The antibody Fv studied here covered a patch of strands, loops and short helical stretches on a bacterial type II toxin-antitoxin system toxin of the PemK/MazF family. All structures were modeled, so every effect on binding described here is a prediction and not a measurement.

Target sequence: MIRGDIYRIAKPPGDDPKKFRYFVVVSRDALIRSKFSTVICAPIYTMHDGLSTQVAVDVEEGLKHHSSIHCDALMSIPKHNLTHYVGHLPPEKMQSLNRALANALDIYADELKGS

Starting Fv: VH: EVQLQESGPSLVKPSQTLSLTCSVTGDSVSSNGWSWIRKFPGNKLEYMGYIDNKGTTGYHPSLKSRISITRDTSKNQYYLQLNSVTTEDTATYYCASYDFEVWGAGTTVTVSS VL: DIVLTQSPATLSVTPGDSVSLSCRASQSVQVYLHWYQQKSHESPRLLIKYIFHSLSGIPSRFSGSGSGTDFTLSINSVETEDFGMYFCQQVYSLPYTFGGGTKLEIK

Predicted structure:
């Protein structure tokens, strides 16, 4: 597991068993390598709103459909649930992801330096 | 199961255009990205370029002036066109999926007068 | 272009030996490093993506390690079907480039 990996998770009981939820791992590498039981992920949906907090992904990244990463909907997921590796973000998409995360959390480099 | 098969001439004269076809089965050519790679005598591999699922292309800078990668969704094929070939273009040419998980068997092209 | 240097050029071993194949990049490629096997008269076979991710059907004796500029493919207890060429590839920036290869051969 590394930052930028995409995993799929089967939907909860009662849902269509062929349907999956997709997530990109966004936690720092030190947390990923640690004994901490969870990681921060951004969900991937087929919906696009054109927001600066969303990053387009497609079949080249391991998705079946044109999709987007939704950085406004970050969630904590147990590492043991992230077992079905799907793909990994290319370098340009990692840069877009980092900008989208900063925008979603209202974080700018100058603010970090001034704190 | 996705399968790729290269086809085209085995011999091309210098200064001519090399044209290769990759036939895709088990997937739509428009639902994925695809690449061309070649292997020179002496086991040197070179990534030539790609076409993505939107039809956008990217090429090796040394080939940019003479390479074209295109696709035809009705035939479920994608193509390599390499203009103004020289003997240095003699290689085995492979088609492959964009993620490099599926490769064709390769086709050997000799550039000779 | 990012140059990938593989060493050694040839590695002669007896089945059952454990080996390490080296790939060094001329600049950081972060995690964007793949490993391939190619046997005579076959197309390249992708073994490992992004340093660590083995493809389905790849024997567990194959593993990848490293980061940034220095990468290693390890084969624990080499089997007779493992002999052939091994290539690394960077997919960090265009043009994507391959290493010169390591030939794994029987001693």
């Amino acid at each position: 597991m590394i930052r930028g990996d995409i995993y799929r998770i089967a939907k909860p009981p009662g849902d269509d068993p062929k349907k999956f939820r997709y997530f990109v791992v966004v936690s720092r590498d030190a947390l990923i390598r640690s004994k901490f039981s969870t990681v921060i992920c951004a969900p991937i949906y087929t919906m696009h709103d054109g927001l600066s907090t969303q990053v387009a992904v497609d079949v080249e990244e391991g998705l079946k459909h044109h999709s987007s990463i939704h950085c406004d909907a970050l969630m904590s997921i147990p590492k043991h649930n992230l077992t079905h590796y799907v793909g990994h973000l290319p370098p340009e998409k990692m840069q877009s992801l980092n900008r989208a995360l900063a925008n979603a959390l209202d974080i700018y480099a100058d603010e970090l330096k001034g704190s | 199961e996705v399968q790729l098969q290269e086809s085209g001439p085995s011999l091309v004269k210098p200064s001519q255009t090399l044209s290769l076809t990759c036939s895709v089965t088990g997937d739509s050519v428009s639902s994925n990205g695809w690449s061309w790679i070649r292997k020179f005598p002496g086991n040197k591999l070179e990534y030539m370029g790609y076409i993505d699922n939107k039809g956008t292309t990217g090429y090796h800078p040394s080939l940019k002036s003479r390479i074209s990668i295109t696709r035809d969704t009705s035939k479920n094929q994608y193509y390599l066109q390499l203009n103004s070939v020289t003997t240095e273009d003699t290689a085995t040419y492979y088609c492959a999926s964009y993620d490099f998980e599926v490769w064709g068997a390769g086709t050997t092209v000799t550039v000779s007068s | 272009d990012i140059v990938l240097t593989q060493s050694p050029a040839t590695l002669s071993v007896t089945p059952g030996d454990s080996v390490s194949l080296s790939c060094r990049a001329s600049q950081s490629v972060q995690v964007y490093l793949h490993w391939y096997q190619q046997k005579s008269h076959e197309s390249p076979r992708l073994l490992i993506k992004y340093i660590f991710h083995s493809l389905s059907g790849i024997p567990s004796r194959f593993s990848g390690s490293g980061s940034g500029t220095d990468f290693t493919l390890s084969i624990n207890s080499v089997e007779t079907e493992d002999f052939g060429m091994y290539f690394c590839q960077q997919v960090y920036s265009l043009p994507y480039t391959f290493g010169g290869g390591t030939k794994l051969e029987i001693k």

Residues are numbered sequentially along each chain, not by an antibody scheme. In the starting model, the heavy chain faced target D58, V59 and E60, while the light chain covered target I2, D5, Y85 and the stretch from H88 to P91. This design was the first lead.

## Variant 1

Three substitutions came together: heavy-chain Y to F at position 98, light-chain Y to W at position 50, and light-chain F to M at position 52. The original residues lay against target E60, H88 and I2, respectively. The combination was predicted to be strongly deleterious. No reliable bound structure emerged, so the lost hydroxyls and altered shapes could not be judged separately.

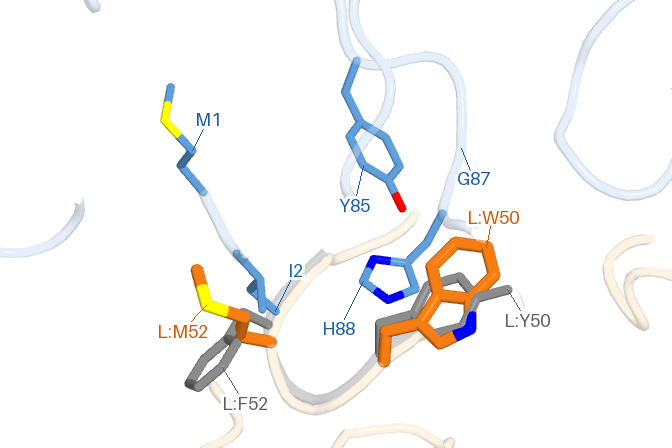
Light-chain Y to W at position 50 and F to M at position 52 near target I2 and H88, with old side chains gray, new ones orange and target residues blue. Only one of the repeated predictions is pictured each time, with dashes for its possible hydrogen bonds; the text counts only contacts that most of the models share.

## Variant 2

The light chain received Y to M at position 92, where the CDR-L3 tyrosine rested on target P91. This was predicted to be neutral, and the lead was unchanged. Methionine also rested on P91, suggesting that a flexible nonpolar side chain could cover the proline about as well as a ring.

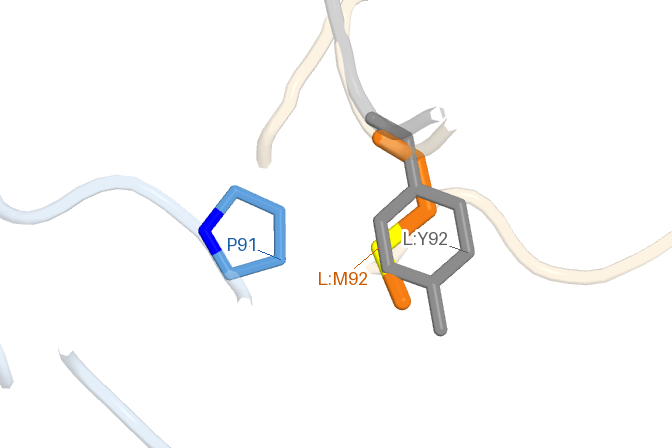
Light-chain Y to M at position 92 beside target P91.

## Variant 3

This variant paired light-chain Y to S at position 32 with Y to W at position 92. Y32, in CDR-L1, contacted target H88, P90 and P91 and hydrogen-bonded to the L89 backbone, while Y92 touched P91. A much weaker binder was expected. The model could not place it with confidence. Serine was probably too short to replace Y32, although the bulky tryptophan may also have contributed.

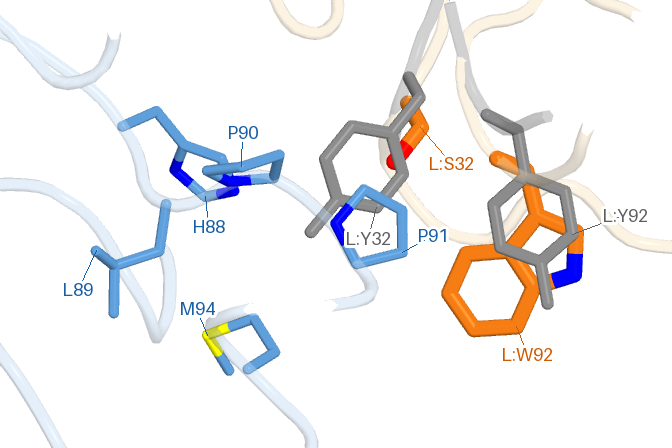
Light-chain Y to S at position 32 and Y to W at position 92, with target H88 through P91.

## Variant 4

Heavy-chain Y to F at position 98 accompanied light-chain Y to F at position 32. The first tyrosine lay against target E60, and the second spanned H88 to P91. The pair was predicted to be strongly deleterious, leaving the binding geometry uncertain. Both rings remained, which implied that at least one hydroxyl mattered, plausibly the one on Y32 within reach of the target L89 backbone.

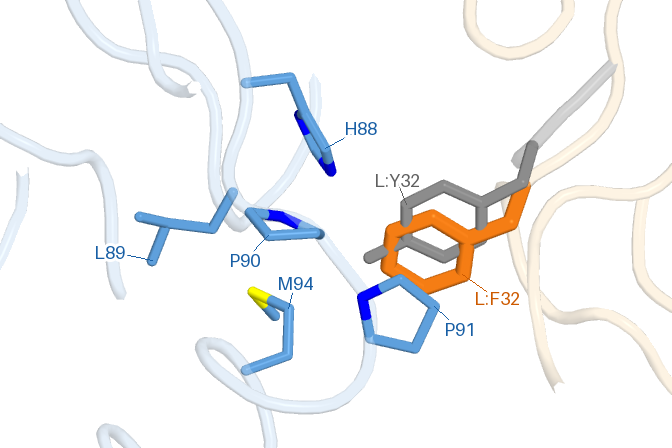
Light-chain Y to F at position 32, with target H88, L89, P90 and P91.

## Variant 5

The sole substitution was light-chain H to Y at position 53. This CDR-L2 histidine hydrogen-bonded to target D5 and leaned on Y85. The variant was expected to be a far weaker binder, and it yielded no dependable complex. Tyrosine can also donate a hydrogen bond, but its longer side chain may not have fitted a site where the compact imidazole reached both partners.

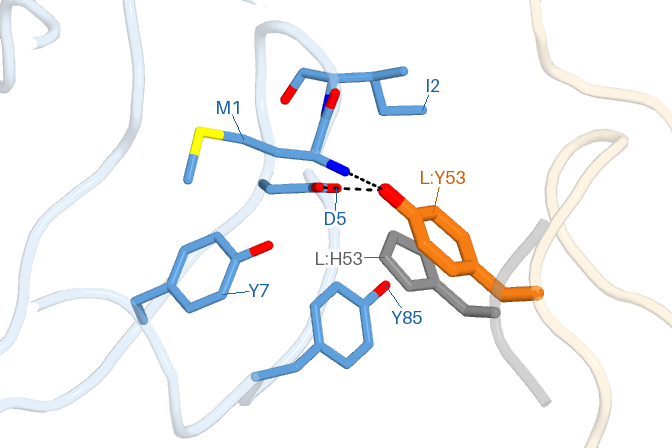
Light-chain H to Y at position 53 near target D5, Y7 and Y85.

## Variant 6

Heavy-chain N to L at position 32 and N to H at position 53 were combined with light-chain Y to K at position 50. N32 grazed target V59, N53 touched V59 and hydrogen-bonded to D58, and Y50 lay on H88. The prediction was strongly deleterious. Without a trustworthy structure the cause stayed open, though lysine would have offered H88 no flat ring to rest against.

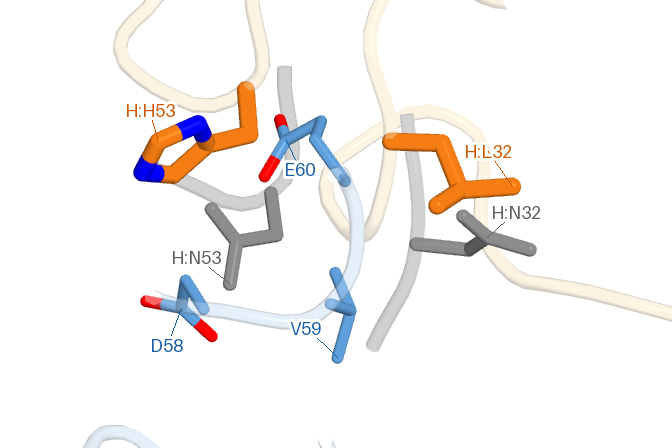
Heavy-chain N to L at position 32 and N to H at position 53, with target D58, V59 and E60.

## Variant 7

Heavy-chain N to S at position 53 shortened the CDR-H2 residue that contacted target D58 and V59. The substitution was predicted to be beneficial, and the variant became the current lead. Serine hydrogen-bonded to target E60 instead, through both side-chain and backbone interactions, and neighboring heavy-chain D52 now packed against E60. A small hydroxyl donor probably let the loop settle around the carboxylate.

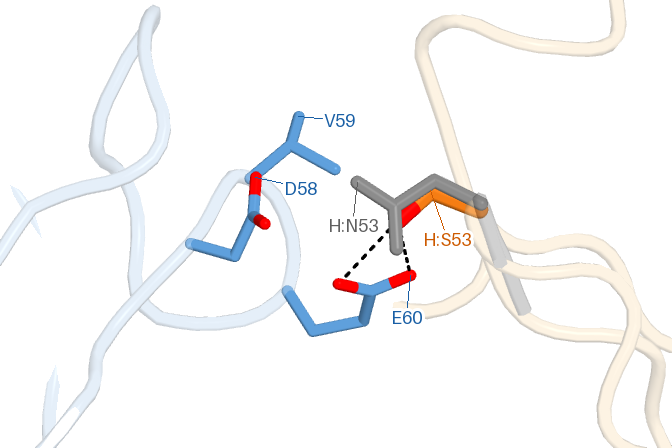
Heavy-chain N to S at position 53 beside target D58, V59 and E60.

## Variant 8

Heavy-chain D to N at position 52 came with light-chain Y to F at position 32 and F to E at position 52. D52 held a negative charge against target E60, Y32 bonded to the L89 backbone, and F52 covered I2. Binding was expected to be much weaker than for the current lead. No credible complex was obtained. Losing the Y32 hydroxyl or placing a carboxylate against nonpolar I2 could each have been responsible.

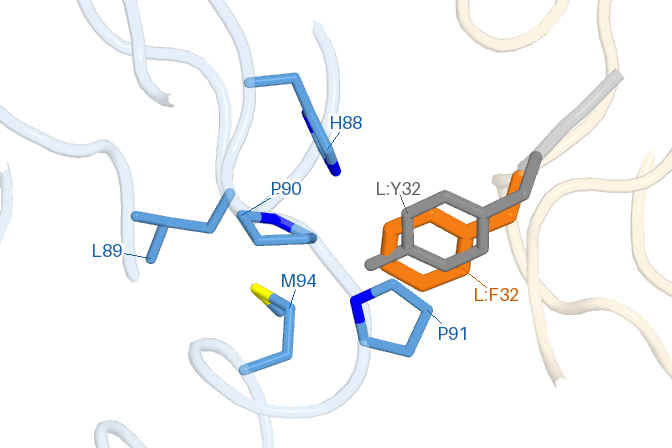
Light-chain Y to F at position 32 facing target H88 through P91.

## Variant 9

Y to H was introduced at both heavy-chain position 98 and light-chain position 50, where the tyrosines touched target E60 and H88, respectively. The pair was predicted to be deleterious. Both histidines kept those contacts, and light-chain H50 added a hydrogen bond to target Y85, but heavy-chain D52 no longer packed against E60. The smaller rings may have filled the interface less well, at a cost the new bond did not repay.

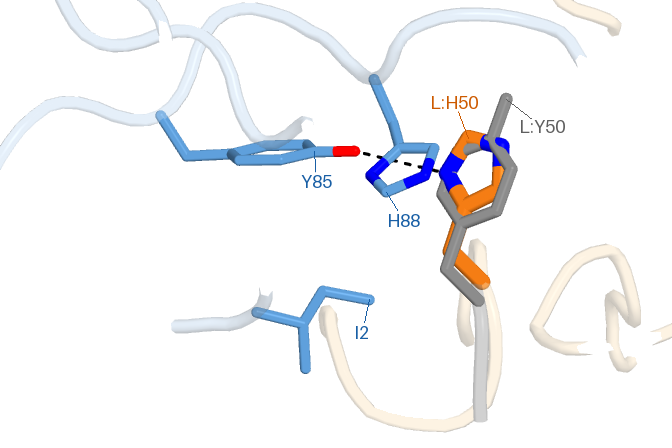
Light-chain Y to H at position 50, with target I2, Y85 and H88.

## Variant 10

Heavy-chain Y to M at position 98 was joined by light-chain Y to F at position 32 and Y to N at position 92. These tyrosines contacted target E60, the H88 to P91 stretch, and P91, respectively. A much weaker binder was expected, and its placement was unresolved. Phenylalanine at light-chain position 32 had now accompanied large predicted losses with different partners, implicating the hydroxyl without isolating it.

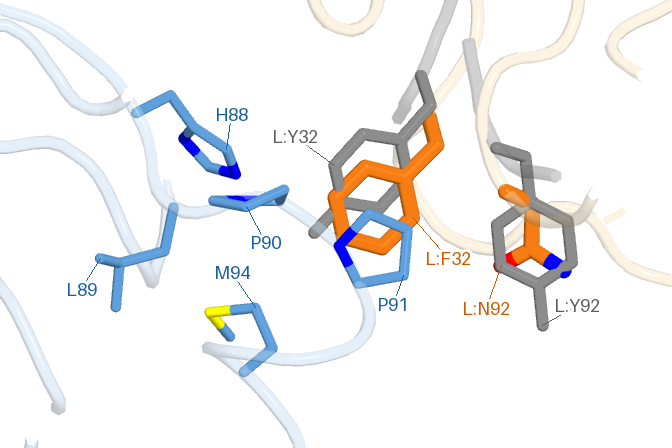
Light-chain Y to F at position 32 and Y to N at position 92 near target L89 and P91.

## Variant 11

The heavy chain received G to Q at position 33 and S to A at position 53. G33, in CDR-H1, only brushed target E60, whereas S53 hydrogen-bonded to it. Together they were predicted to be strongly deleterious. The bound arrangement was uncertain, but alanine lacked the hydroxyl donor, and glutamine may have crowded the space beside E60.

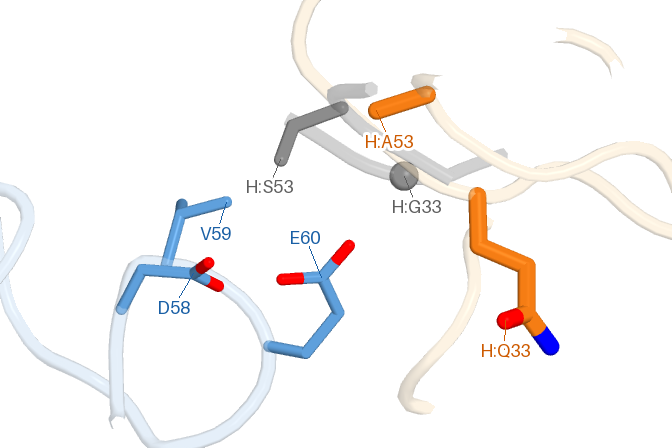
Heavy-chain G to Q at position 33 and S to A at position 53 around target D58, V59 and E60.

## Variant 12

Heavy-chain G to L at position 33 was tested with light-chain V to P at position 31 and Y to H at position 92. The glycine skimmed target E60, the valine touched I2, and the tyrosine touched P91. This variant was expected to bind far more weakly, and no convincing complex formed in the model. Leucine may have crowded E60, or proline may have distorted CDR-L1 next to Y32.

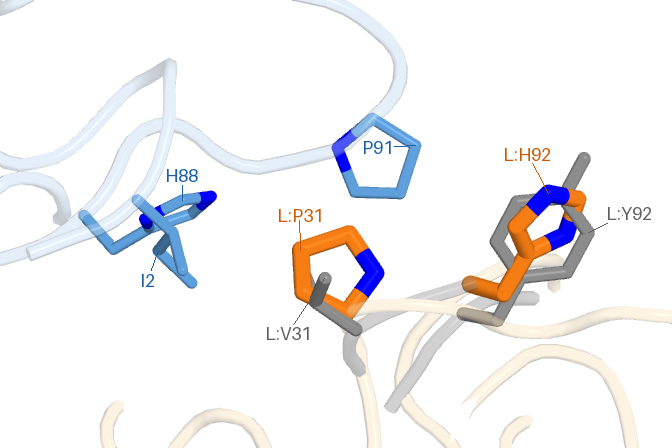
Light-chain V to P at position 31 and Y to H at position 92, with target I2, H88 and P91.

## Variant 13

Heavy-chain D to L at position 52 was paired with light-chain F to I at position 52. The aspartate sat against like-charged target E60, and the phenylalanine covered I2. The pair was predicted to be beneficial and was carried into the current lead. Leucine kept the E60 contact, while isoleucine touched both M1 and I2. A branched aliphatic residue may have suited the target's nonpolar N terminus, but neither substitution could be credited alone.

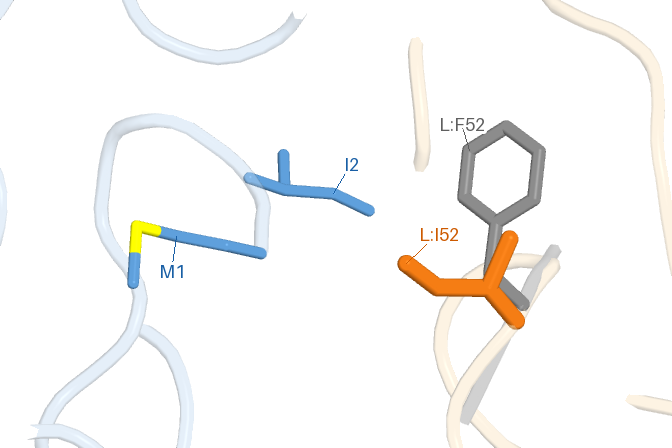
Light-chain F to I at position 52 beside target M1 and I2.

## Variant 14

Three light-chain tyrosines changed: Y to M at position 32, Y to V at position 50, and Y to F at position 92. Y32 spanned target H88 to P91, Y50 touched H88, and Y92 touched P91. The set was predicted to be strongly deleterious. V50 and F92 retained their partners, and M32 still reached H88 and P91, but the P90 contact and the L89 backbone bond disappeared. Nonpolar contact alone apparently could not replace Y32, though the smaller V50 may have shared the cost.

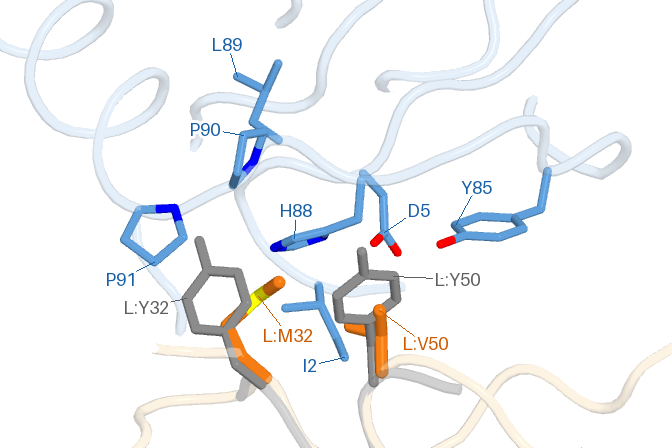
Light-chain Y to M at position 32 and Y to V at position 50, with target Y85 and H88 through P91.

## Variant 15

Heavy-chain L to E at position 52 and F to G at position 100 came with light-chain K to R at position 49. L52 touched target E60, while neither F100 in CDR-H3 nor the framework K49 made a lasting target contact. The variant was expected to be a stronger binder and became the current lead. R49 now lay against target Y85, plausibly because its flat guanidinium group suited an aromatic ring. G100 made no steady contact, and E52 packed against E60 despite restoring a like charge. The contacts did not establish which substitution helped.

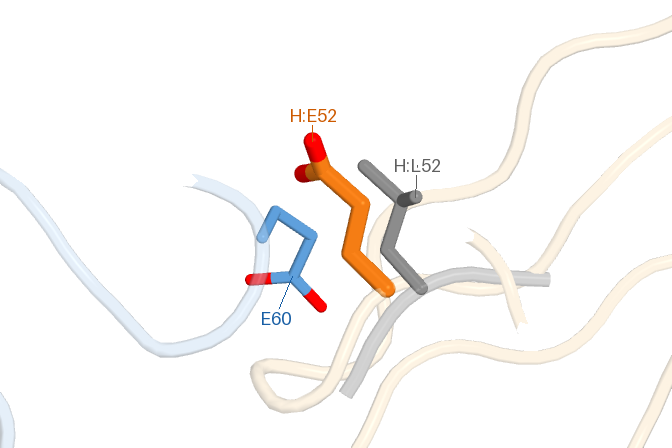
Heavy-chain L to E at position 52 beside target E60.

## Variant 16

Light-chain I to W at position 52 enlarged the residue covering target I2. It was predicted to be deleterious, so isoleucine was retained. Tryptophan still touched I2, but neighboring light-chain H53 lost its packing against target D5. The large indole may have nudged CDR-L2 out of place.

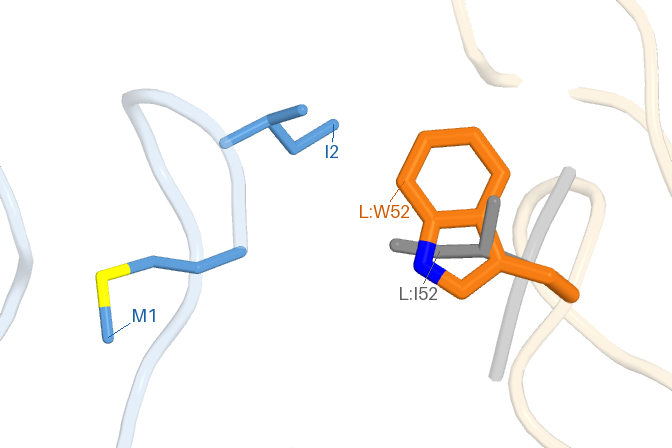
Light-chain I to W at position 52 next to target M1 and I2.

## The resulting design

Variant 15 was the best overall, with a confidently modeled interface and much stronger predicted binding than the start. It carried new heavy-chain residues E52, S53 and G100 and new light-chain residues R49 and I52.

Final Fv: VH: EVQLQESGPSLVKPSQTLSLTCSVTGDSVSSNGWSWIRKFPGNKLEYMGYIESKGTTGYHPSLKSRISITRDTSKNQYYLQLNSVTTEDTATYYCASYDGEVWGAGTTVTVSS VL: DIVLTQSPATLSVTPGDSVSLSCRASQSVQVYLHWYQQKSHESPRLLIRYIIHSLSGIPSRFSGSGSGTDFTLSINSVETEDFGMYFCQQVYSLPYTFGGGTKLEIK

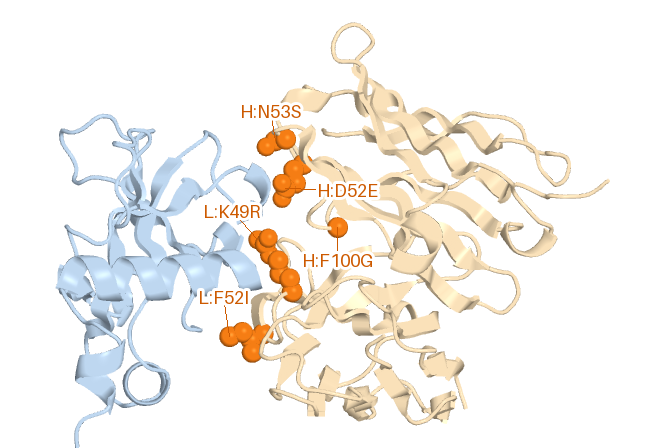
The final complex, with the target pale blue, the binder pale orange and side chains that differ from the start as orange spheres.

## What the predictions favored

Around target E60, the predictions favored a small hydrogen-bond donor, serine, at heavy-chain position 53. Heavy-chain G33, which made a backbone hydrogen bond to E60 in the final model, and Y98 were best left in place, although neither was varied alone. Heavy-chain position 52 showed no clear charge preference, since both leucine and glutamate appeared in improved variants.

Along target H88 to P91, they favored light-chain Y32, offering both a ring and a hydrogen bond to the L89 backbone, with V31 and Y50 beside H88. Light-chain position 92 accepted either tyrosine or methionine over P91. Target D5 and Y85 were best served by light-chain H53, with R49 a plausible addition, and target I2 by a moderately sized nonpolar residue such as light-chain I52.

The clearest substitutions to avoid were tyrosine at light-chain position 53 and tryptophan at light-chain position 52, each predicted to weaken binding on its own. Combinations that replaced light-chain Y32 or Y50, replaced heavy-chain Y98, or enlarged heavy-chain G33 were also consistently predicted to be deleterious.